Editing a minibinder against a deazaflavin-dependent oxidoreductase

The starting design is a 64-residue minibinder with three helices, set against a nitroreductase family deazaflavin-dependent oxidoreductase from a Chloroflexota bacterium. Every structure and effect described here comes from computer prediction, with nothing measured in a lab.

Target sequence: MALAGDLEAVLREARELDLTTTGRVTGGPHTVELWFAYQDGHVYFLSGVSSQGRPTDWYRNLRARPSASLRVKDRDIAVEATPFDAPEAADAFVMGLFRRKYGARTVNTWYRGSPHFPVRLRVVG

Starting binder sequence: MEPFTPAEKEDVIDIAREFLRTGKLAPAVTAGFGTPRDGDSDAARRAFDDAEDLLRDQLRRALQ

Folding the sequences together gives this model.
């Protein structure tokens, strides 16, 4: 129990994490630093989309291989991308988490009315 | 798609002004495009360009 509670504290306190996905073409690791939100055993992202409509490589990698890992501070955490329970409410839910964590000013500037994808990862454990 | 409120328009303009002053978009890159950690400078440039395009589009919307 102590280890799980310690991990939750790290996930609640950290501002950024490193996400490592498996390259869908290369099969090798691809690591990016990202903002994230954590709630109830799940990690959430808002994936950007280019002006040409292209999803990020890490988003496409997760679609191809849902198993991934996170590094938060000095902790390595296994995760698995999973569908949202209520897909029609997913964007508002993750946007709300991000606004509370990073501030409405910044999140609204980057995400309101722009293309993006909410993403949910379950912490494997 | 909801239009920006007047306060949100001011926030977009302020963030764009800060970008013009500093040349930095690190929050936008890390927020959703991802800052590469593997030393891939081409990926880093693409993520920066995507974030700049995003800010430009949001500014256009804010200014109508």
């Amino acid at each position: 129990m102590a280890l799980a509670g310690d991990l939750e504290a790290v996930l609640r306190e950290a501002r950024e994490l490193d996400l490592t996905t498996t390259g869908r073409v290369t099969g090798g690791p691809h690591t990016v630093e990202l903002w994230f939100a954590y709630q109830d055993g799940h990690v959430y992202f808002l994936s950007g989309v280019s002006s040409q409509g292209r999803p990020t490589d890490w988003y496409r990698n997760l679609r191809a291989r849902p198993s991934a890992s996170l590094r938060v501070k000095d902790r390595d955490i296994a995760v698995e991308a999973t569908p949202f329970d209520a897909p029609e409410a997913a964007d508002a839910f993750v946007m709300g988490l991000f606004r509370r964590k990073y501030g409405a000013r910044t999140v609204n500037t980057w995400y309101r009315g722009s293309p993006h994808f909410p993403v949910r990862l379950r912490v494997v454990g | 798609m909801e239009p920006f409120t007047p306060a949100e328009k001011e926030d977009v303009i302020d963030i764009a002004r800060e970008f013009l002053r500093t040349g930095k978009l690190a929050p936008a890159v890390t927020a959703g495009f991802g800052t590469p950690r593997d030393g891939d400078s081409d990926a880093a440039r693409r993520a920066f360009d995507d974030a700049e395009d995003l800010l430009r589009d949001q500014l256009r919307r804010a200014l109508q």

The binder's second helix and the following loop lie along target Thr31 to Trp35 and beside target Gly48, making backbone hydrogen bonds. Nonpolar side chains from all three helices gather around target Trp110, while acidic residues near the binder's N-terminus pair with target Arg105 and Arg112. Each variant edits the binder and is compared with the reference, the best design so far.

1. Problem: Binder Asp11, in the first helix, forms a salt bridge with target Arg105. What comes of changing aspartate 11 to asparagine? Solution: The edit is predicted to strengthen binding, and this variant becomes the reference. Asn11 gives up the salt bridge and hydrogen bonds to target Trp110. A neutral amide may sit comfortably beside that ring, though trading one polar contact for another does not clearly explain the gain.

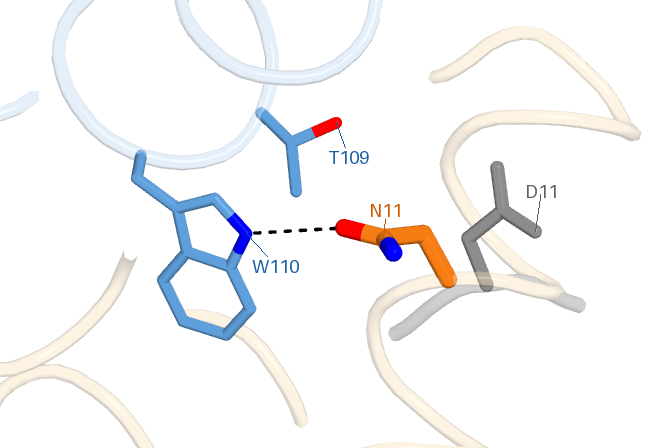
Aspartate 11 to asparagine near target Thr109 and Trp110, with the old binder laid onto the new pose, the old side chain gray, the new one orange and target residues blue. Throughout, dashed lines are the polar contacts of just the one model drawn; the description keeps to bonds found in a majority of the models.

2. Problem: Binder Glu2 and Arg46 form salt bridges with target Arg112 and Asp57, respectively, and binder Gly34 grazes target Val32 to Leu34. What if we change glutamate 2 to aspartate, glycine 34 to alanine and arginine 46 to phenylalanine? Solution: Affinity is expected to fall sharply. No reliable pose emerges. The loop may need glycine's flexibility, but disrupted salt bridges could also be responsible.

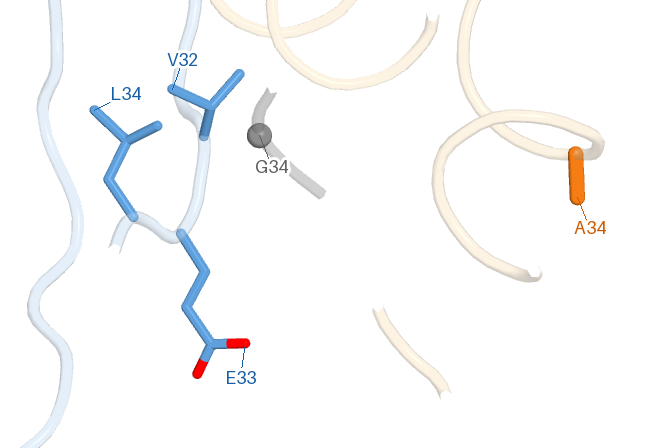
Glycine 34 to alanine beside target Val32, Glu33 and Leu34, with the variant laid onto the earlier pose.

3. Problem: In the second helix, binder Ala31 rests on target Trp35, and binder Phe33 on target Gly48 and Val49. Binder Arg46 pairs with target Asp57. How do alanine 31 to leucine, phenylalanine 33 to leucine and arginine 46 to isoleucine fare? Solution: They are predicted to destabilize the complex severely. The binder's placement becomes uncertain. All three new side chains are hydrophobic, so shape or lost charge may matter more than greasiness.

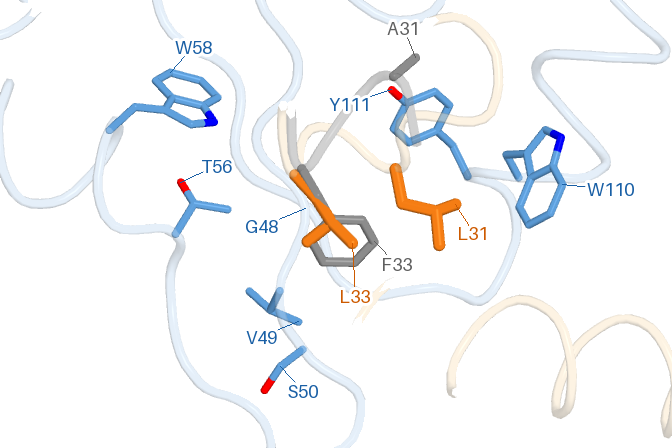
Phenylalanine 33 to leucine and alanine 31 to leucine, with target Gly48, Val49, Trp58 and Tyr111.

4. Problem: Binder Ala28 touches target Trp35 and Trp110, binder Phe33 covers target Gly48 and Val49, and binder Asp50 meets target Ser50 and Arg54. What about alanine 28 to methionine, phenylalanine 33 to methionine and aspartate 50 to glutamate? Solution: Binding is predicted to weaken greatly. The methionines keep the old contacts, with Met28 adding target Thr106 and Met33 adding target Ser50 and Thr56, but Glu50 loses the salt bridge to Arg54. The extra contacts apparently cannot offset a lost charge pair or a poorer fit.

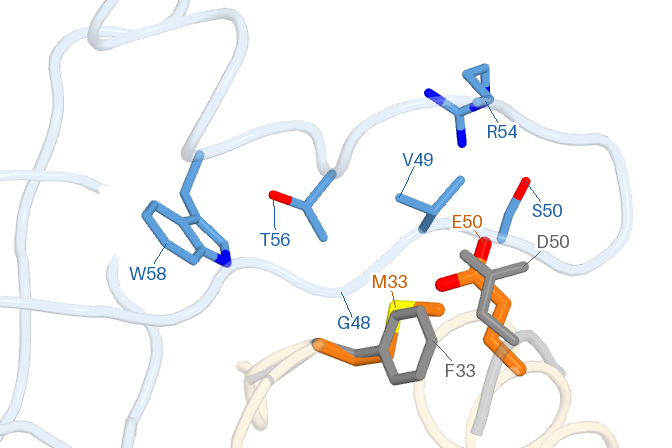
Phenylalanine 33 to methionine and aspartate 50 to glutamate, near target Gly48, Val49, Ser50 and Arg54.

5. Problem: Binder Arg37, in a loop, forms salt bridges with target Asp18 and Glu33. Binder Ala28 lies against target Trp35 and Trp110, and binder Phe33 against target Gly48 and Val49. What follows from alanine 28 to tyrosine, phenylalanine 33 to alanine and arginine 37 to lysine? Solution: The set is expected to reduce affinity steeply. There is no dependable pose to inspect. Lysine keeps the charge but lacks arginine's broad hydrogen-bonding head, and either size change could hurt too.

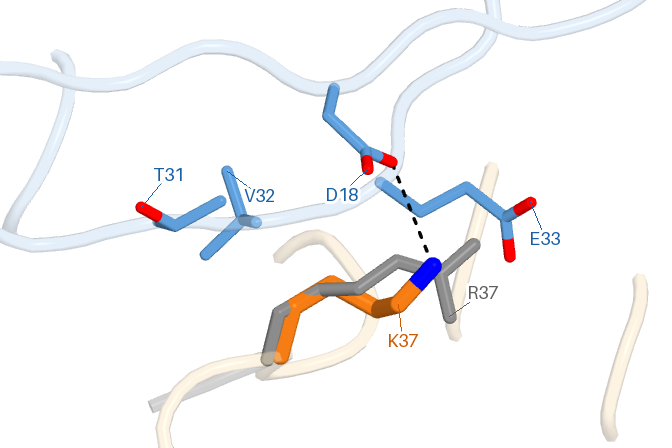
Arginine 37 to lysine beside target Asp18, Thr31 and Glu33.

6. Problem: Binder Ala31 and Leu55 touch target Trp35 and Trp110, respectively, while binder Arg37 bridges target Asp18 and Glu33. What do alanine 31 to serine, arginine 37 to serine and leucine 55 to methionine do? Solution: The predicted complex is far less stable. Its geometry is unresolved, but serine cannot replace arginine's salt bridges, which is one plausible cause.

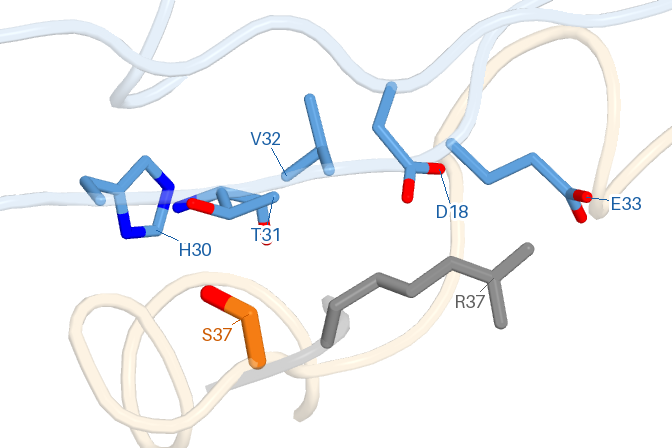
Arginine 37 to serine near target Asp18, Thr31 and Glu33, with the variant laid onto the earlier pose.

7. Problem: Binder Glu8, in the first helix, pairs with target Arg112. What happens on changing glutamate 8 to lysine? Solution: This edit alone is predicted to weaken binding drastically. The binder no longer settles into a clear position. The likely reason is that repulsion from Arg112 replaces attraction.

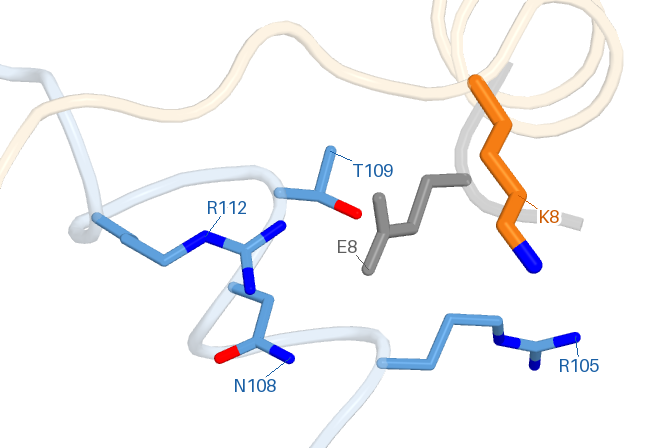
Glutamate 8 to lysine near target Arg105, Thr109 and Arg112, with the variant laid onto the earlier pose.

8. Problem: Binder Ala28 and Leu54 both touch target Trp110, the alanine also reaching target Trp35, and binder Asp50 pairs with target Arg54. How about alanine 28 to phenylalanine, aspartate 50 to alanine and leucine 54 to glutamine? Solution: A large loss of affinity is expected. Phe28 exchanges Trp35 for target Thr106, Ala50 loses the salt bridge, and Gln54 hydrogen bonds to the Trp110 backbone. Binder Asn11 and Val12 also lose contact with Trp110, suggesting that packing around this ring is disturbed.

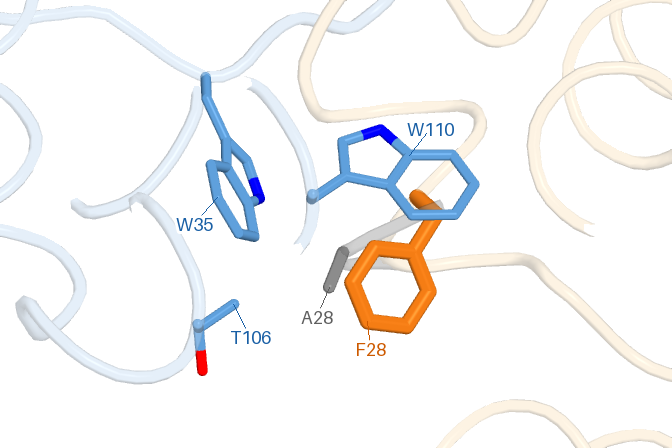
Alanine 28 to phenylalanine among target Trp35, Thr106 and Trp110.

9. Problem: Binder Asn11 hydrogen bonds to target Trp110. In the third helix, binder Ala43 only brushes target His30 and Asp57, and binder Arg46 pairs with that aspartate. What results from asparagine 11 to aspartate, alanine 43 to leucine and arginine 46 to glutamate? Solution: The edits are predicted to stabilize the complex, and all three pass into the new reference. Asp11 regains its salt bridge to target Arg105, Leu43 nestles against His30 and Asp57, and Glu46 pairs with target Arg54. Leucine probably fills spare room while glutamate adds attraction, though their shares cannot be separated.

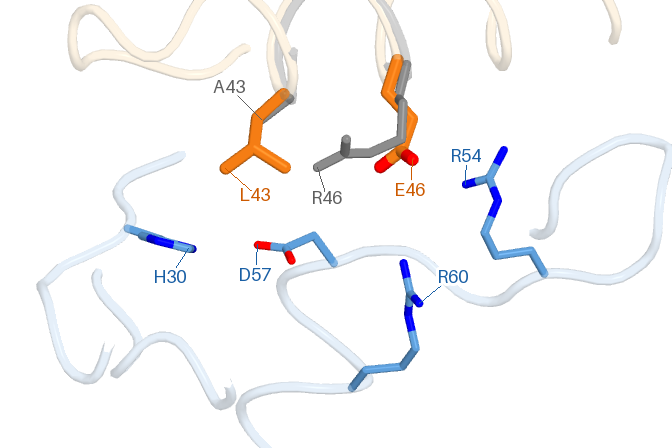
Arginine 46 to glutamate and alanine 43 to leucine, with target His30, Arg54, Asp57 and Arg60.

10. Problem: Binder Phe33 lies on target Gly48 and Val49, binder Arg37 holds target Asp18 and Glu33, and binder Asp53 hydrogen bonds to target Ser51. What if we change phenylalanine 33 to tyrosine, arginine 37 to glycine and aspartate 53 to glutamine? Solution: Predicted binding becomes much weaker. No trustworthy pose is available. Glycine removes the arginine's salt bridges and may loosen the loop, but the other edits remain suspects.

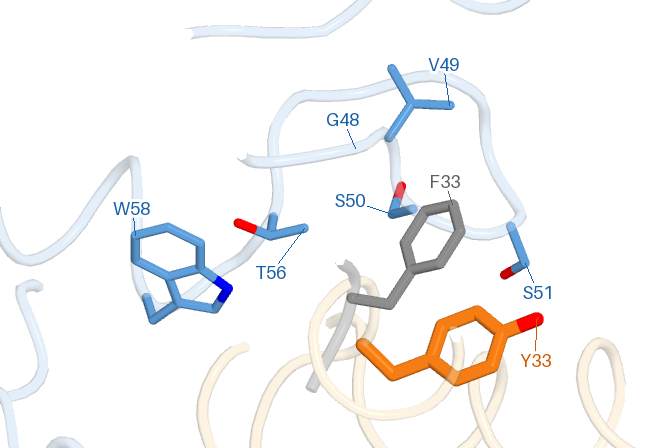
Phenylalanine 33 to tyrosine near target Gly48, Val49, Thr56 and Trp58.

11. Problem: Binder Gln58 touches target Trp110 and hydrogen bonds to target Ser114 and the Thr109 backbone. Binder Ala28 meets target Trp35 and Trp110, and binder Asp38 skims target Pro29 to Thr31. How do alanine 28 to isoleucine, aspartate 38 to proline and glutamine 58 to histidine turn out? Solution: They are expected to reduce affinity greatly. Ile28 adds target Thr106, Pro38 makes no consistent contact, and His58 keeps the Thr109 bond but loses Ser114. That loss, crowding at position 28 or a stiffer loop could each contribute.

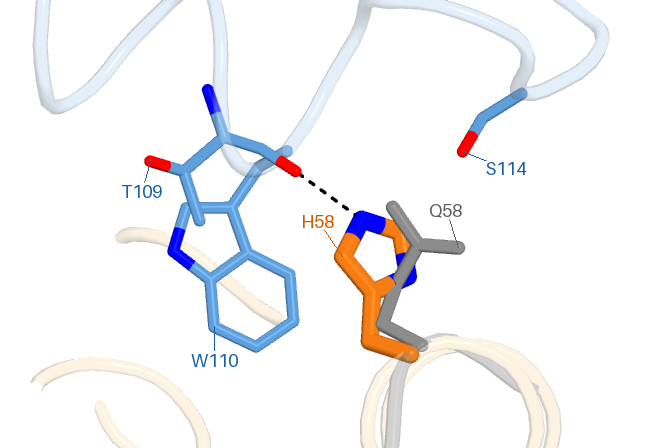
Glutamine 58 to histidine beside target Thr109, Trp110 and Ser114.

12. Problem: Binder Glu8, Val12 and Asp53 engage target Arg112, Trp110 and Ser51, respectively. What is the effect of glutamate 8 to isoleucine, valine 12 to leucine and aspartate 53 to serine? Solution: The complex is predicted to be strongly destabilized. New contacts cannot be read with confidence. Losing the Glu8 salt bridge is a reasonable suspect, given variant 7.

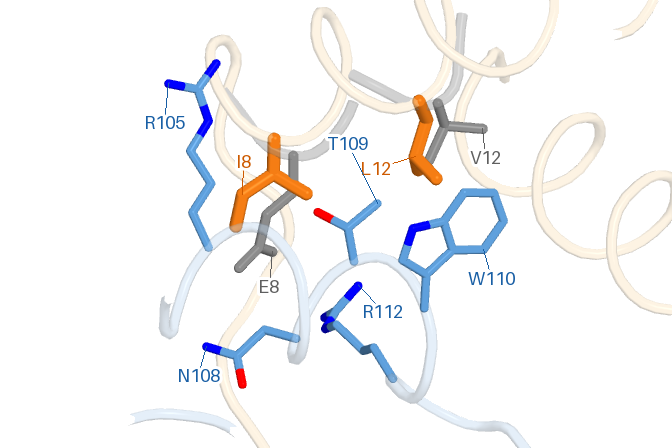
Glutamate 8 to isoleucine and valine 12 to leucine, near target Thr109, Trp110 and Arg112.

13. Problem: Binder Phe33 sits against target Gly48 and Val49, and its backbone hydrogen bonds to target Trp58. What does phenylalanine 33 to glutamine do by itself? Solution: It is predicted to weaken binding by a wide margin. Gln33 keeps the backbone bond and the Gly48 contact but loses Val49. Since methionine keeps both contacts in the much weaker variant 4, the flat ring itself may matter, beyond being nonpolar.

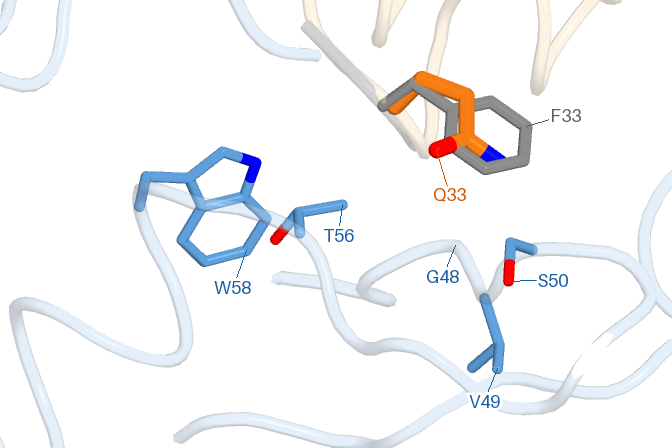
Phenylalanine 33 to glutamine with target Gly48, Val49 and Trp58.

14. Problem: Binder Phe4 leans on target Thr109, binder Arg37 pairs with target Asp18 and Glu33, and binder Asp50 with target Arg54. What about phenylalanine 4 to leucine, arginine 37 to glutamine and aspartate 50 to arginine? Solution: Expected affinity drops steeply. The pose is uncertain, but charge offers a likely explanation: position 37 turns neutral, and position 50 turns positive beside a target arginine.

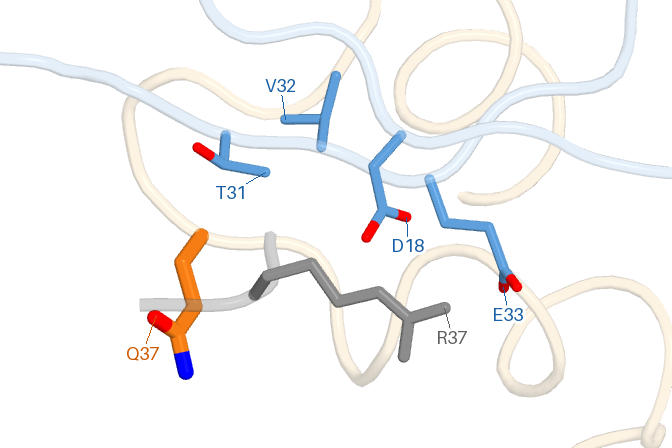
Arginine 37 to glutamine near target Asp18, Thr31 and Glu33, with the variant laid onto the earlier pose.

15. Problem: Binder Gln58, in the third helix, hydrogen bonds to target Thr109 and Ser114 beside Trp110. How does glutamine 58 to methionine fare? Solution: It is predicted to destabilize the complex greatly. Met58 touches Thr109 and Trp110 but makes neither bond, and binder Phe4, Asp53 and Leu54 lose contacts too. Together with the histidine in variant 11, this suggests that the site favors glutamine's full hydrogen-bonding pattern.

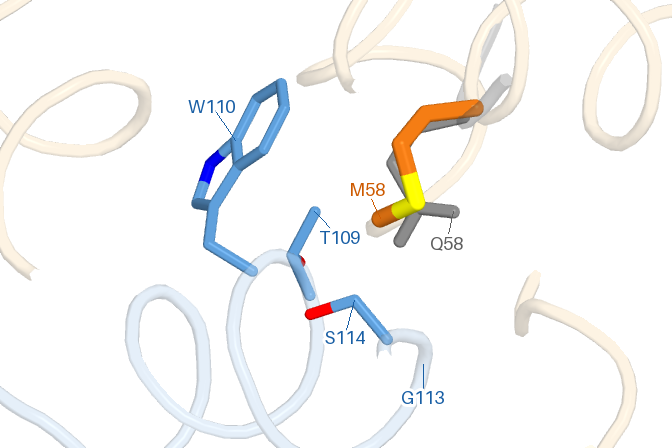
Glutamine 58 to methionine beside target Thr109, Trp110, Gly113 and Ser114.

16. Problem: Binder Asp11 pairs with target Arg105. What comes of changing aspartate 11 to glutamate? Solution: Predicted affinity is essentially unchanged, so the reference stays. Glu11 keeps the salt bridge and adds hydrogen bonds to target Thr106 and Trp110. These bring no evident gain, perhaps because a longer side chain costs more to hold still.

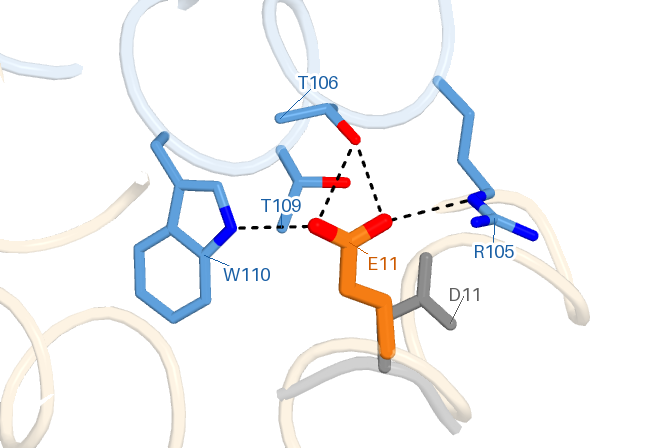
Aspartate 11 to glutamate among target Arg105, Thr106 and Trp110.

17. Problem: Binder Leu55, in the third helix, presses against target Trp110. What happens with leucine 55 to histidine? Solution: Binding is predicted to be far weaker. No convincing pose remains. A polar, rigid imidazole probably fits poorly in the nonpolar cluster around Trp110.

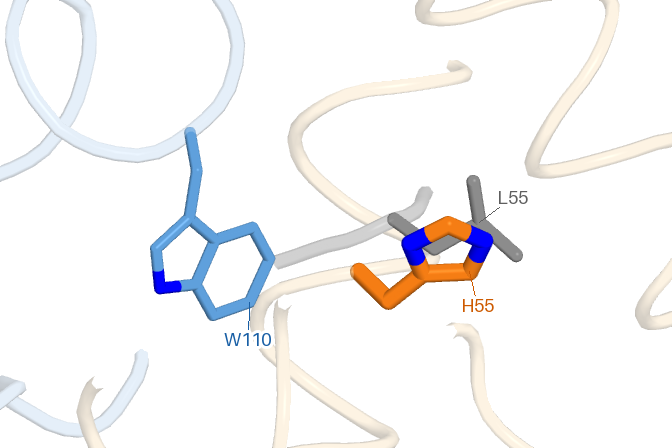
Leucine 55 to histidine next to target Trp110.

18. Problem: Binder Ile15 touches target Trp110, binder Thr30 has no lasting target contact in the reference, and binder Asp38 grazes target Pro29 to Thr31. What follows from isoleucine 15 to alanine, threonine 30 to lysine and aspartate 38 to serine? Solution: The complex is predicted to be about as stable as before, and the edits are not kept. Ala15 still reaches Trp110, Lys30 finds no regular partner, and Ser38 just brushes Thr31. These positions seem tolerant, although opposing effects could cancel.

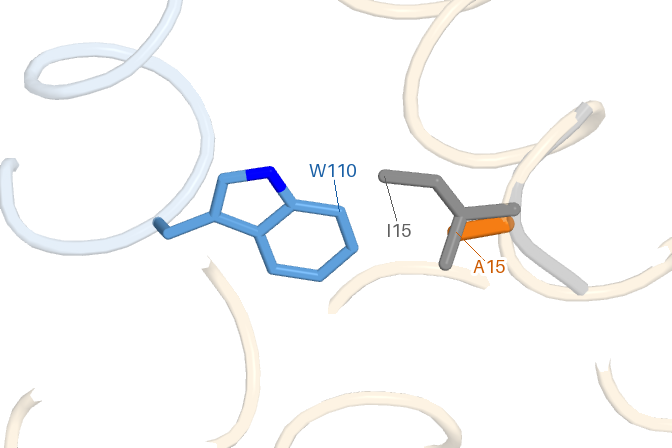
Isoleucine 15 to alanine next to target Trp110.

The best design overall is variant 9: MEPFTPAEKEDVIDIAREFLRTGKLAPAVTAGFGTPRDGDSDLAREAFDDAEDLLRDQLRRALQ

Because position 11 returns to aspartate, it differs from the start only by alanine 43 to leucine and arginine 46 to glutamate. Together these edits are expected to enhance affinity greatly over the starting design, and the interface is predicted with confidence.

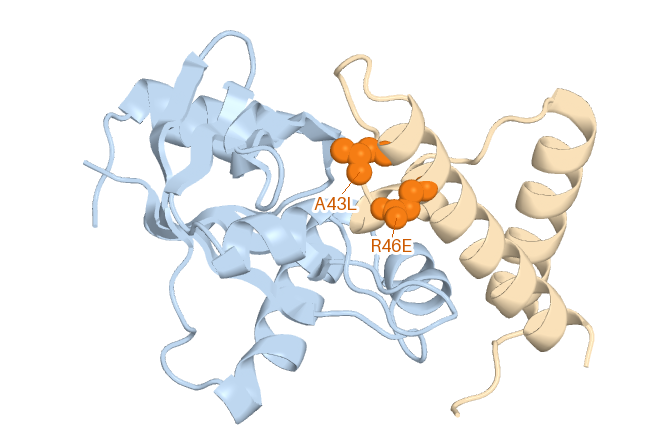
The whole final complex, with the target pale blue, the binder pale orange and the side chains that differ from the start as orange spheres.

Against this target, the predictions favor a nonpolar cluster around target Trp110, supplied by binder Val12, Ile15, Ala28, Val29, Leu54 and Leu55, alongside backbone hydrogen bonds from binder Gly32, Phe33, Thr35 and Arg37. Single edits make the clearest case for keeping glutamate at binder position 8, phenylalanine at 33, leucine at 55 and glutamine at 58. Combined edits point, less directly, to a small residue at 28, arginine at 37 facing target Asp18 and Glu33, leucine at 43, and acids at 46 and 50 facing target Arg54. Binder position 11 accepts aspartate, asparagine or glutamate, and 15, 30 and 38 appear to allow some freedom. The predictions argue against placing positive charge opposite the target's arginines, putting polar side chains at 33 or 55, and giving up the hydrogen bonds at 58.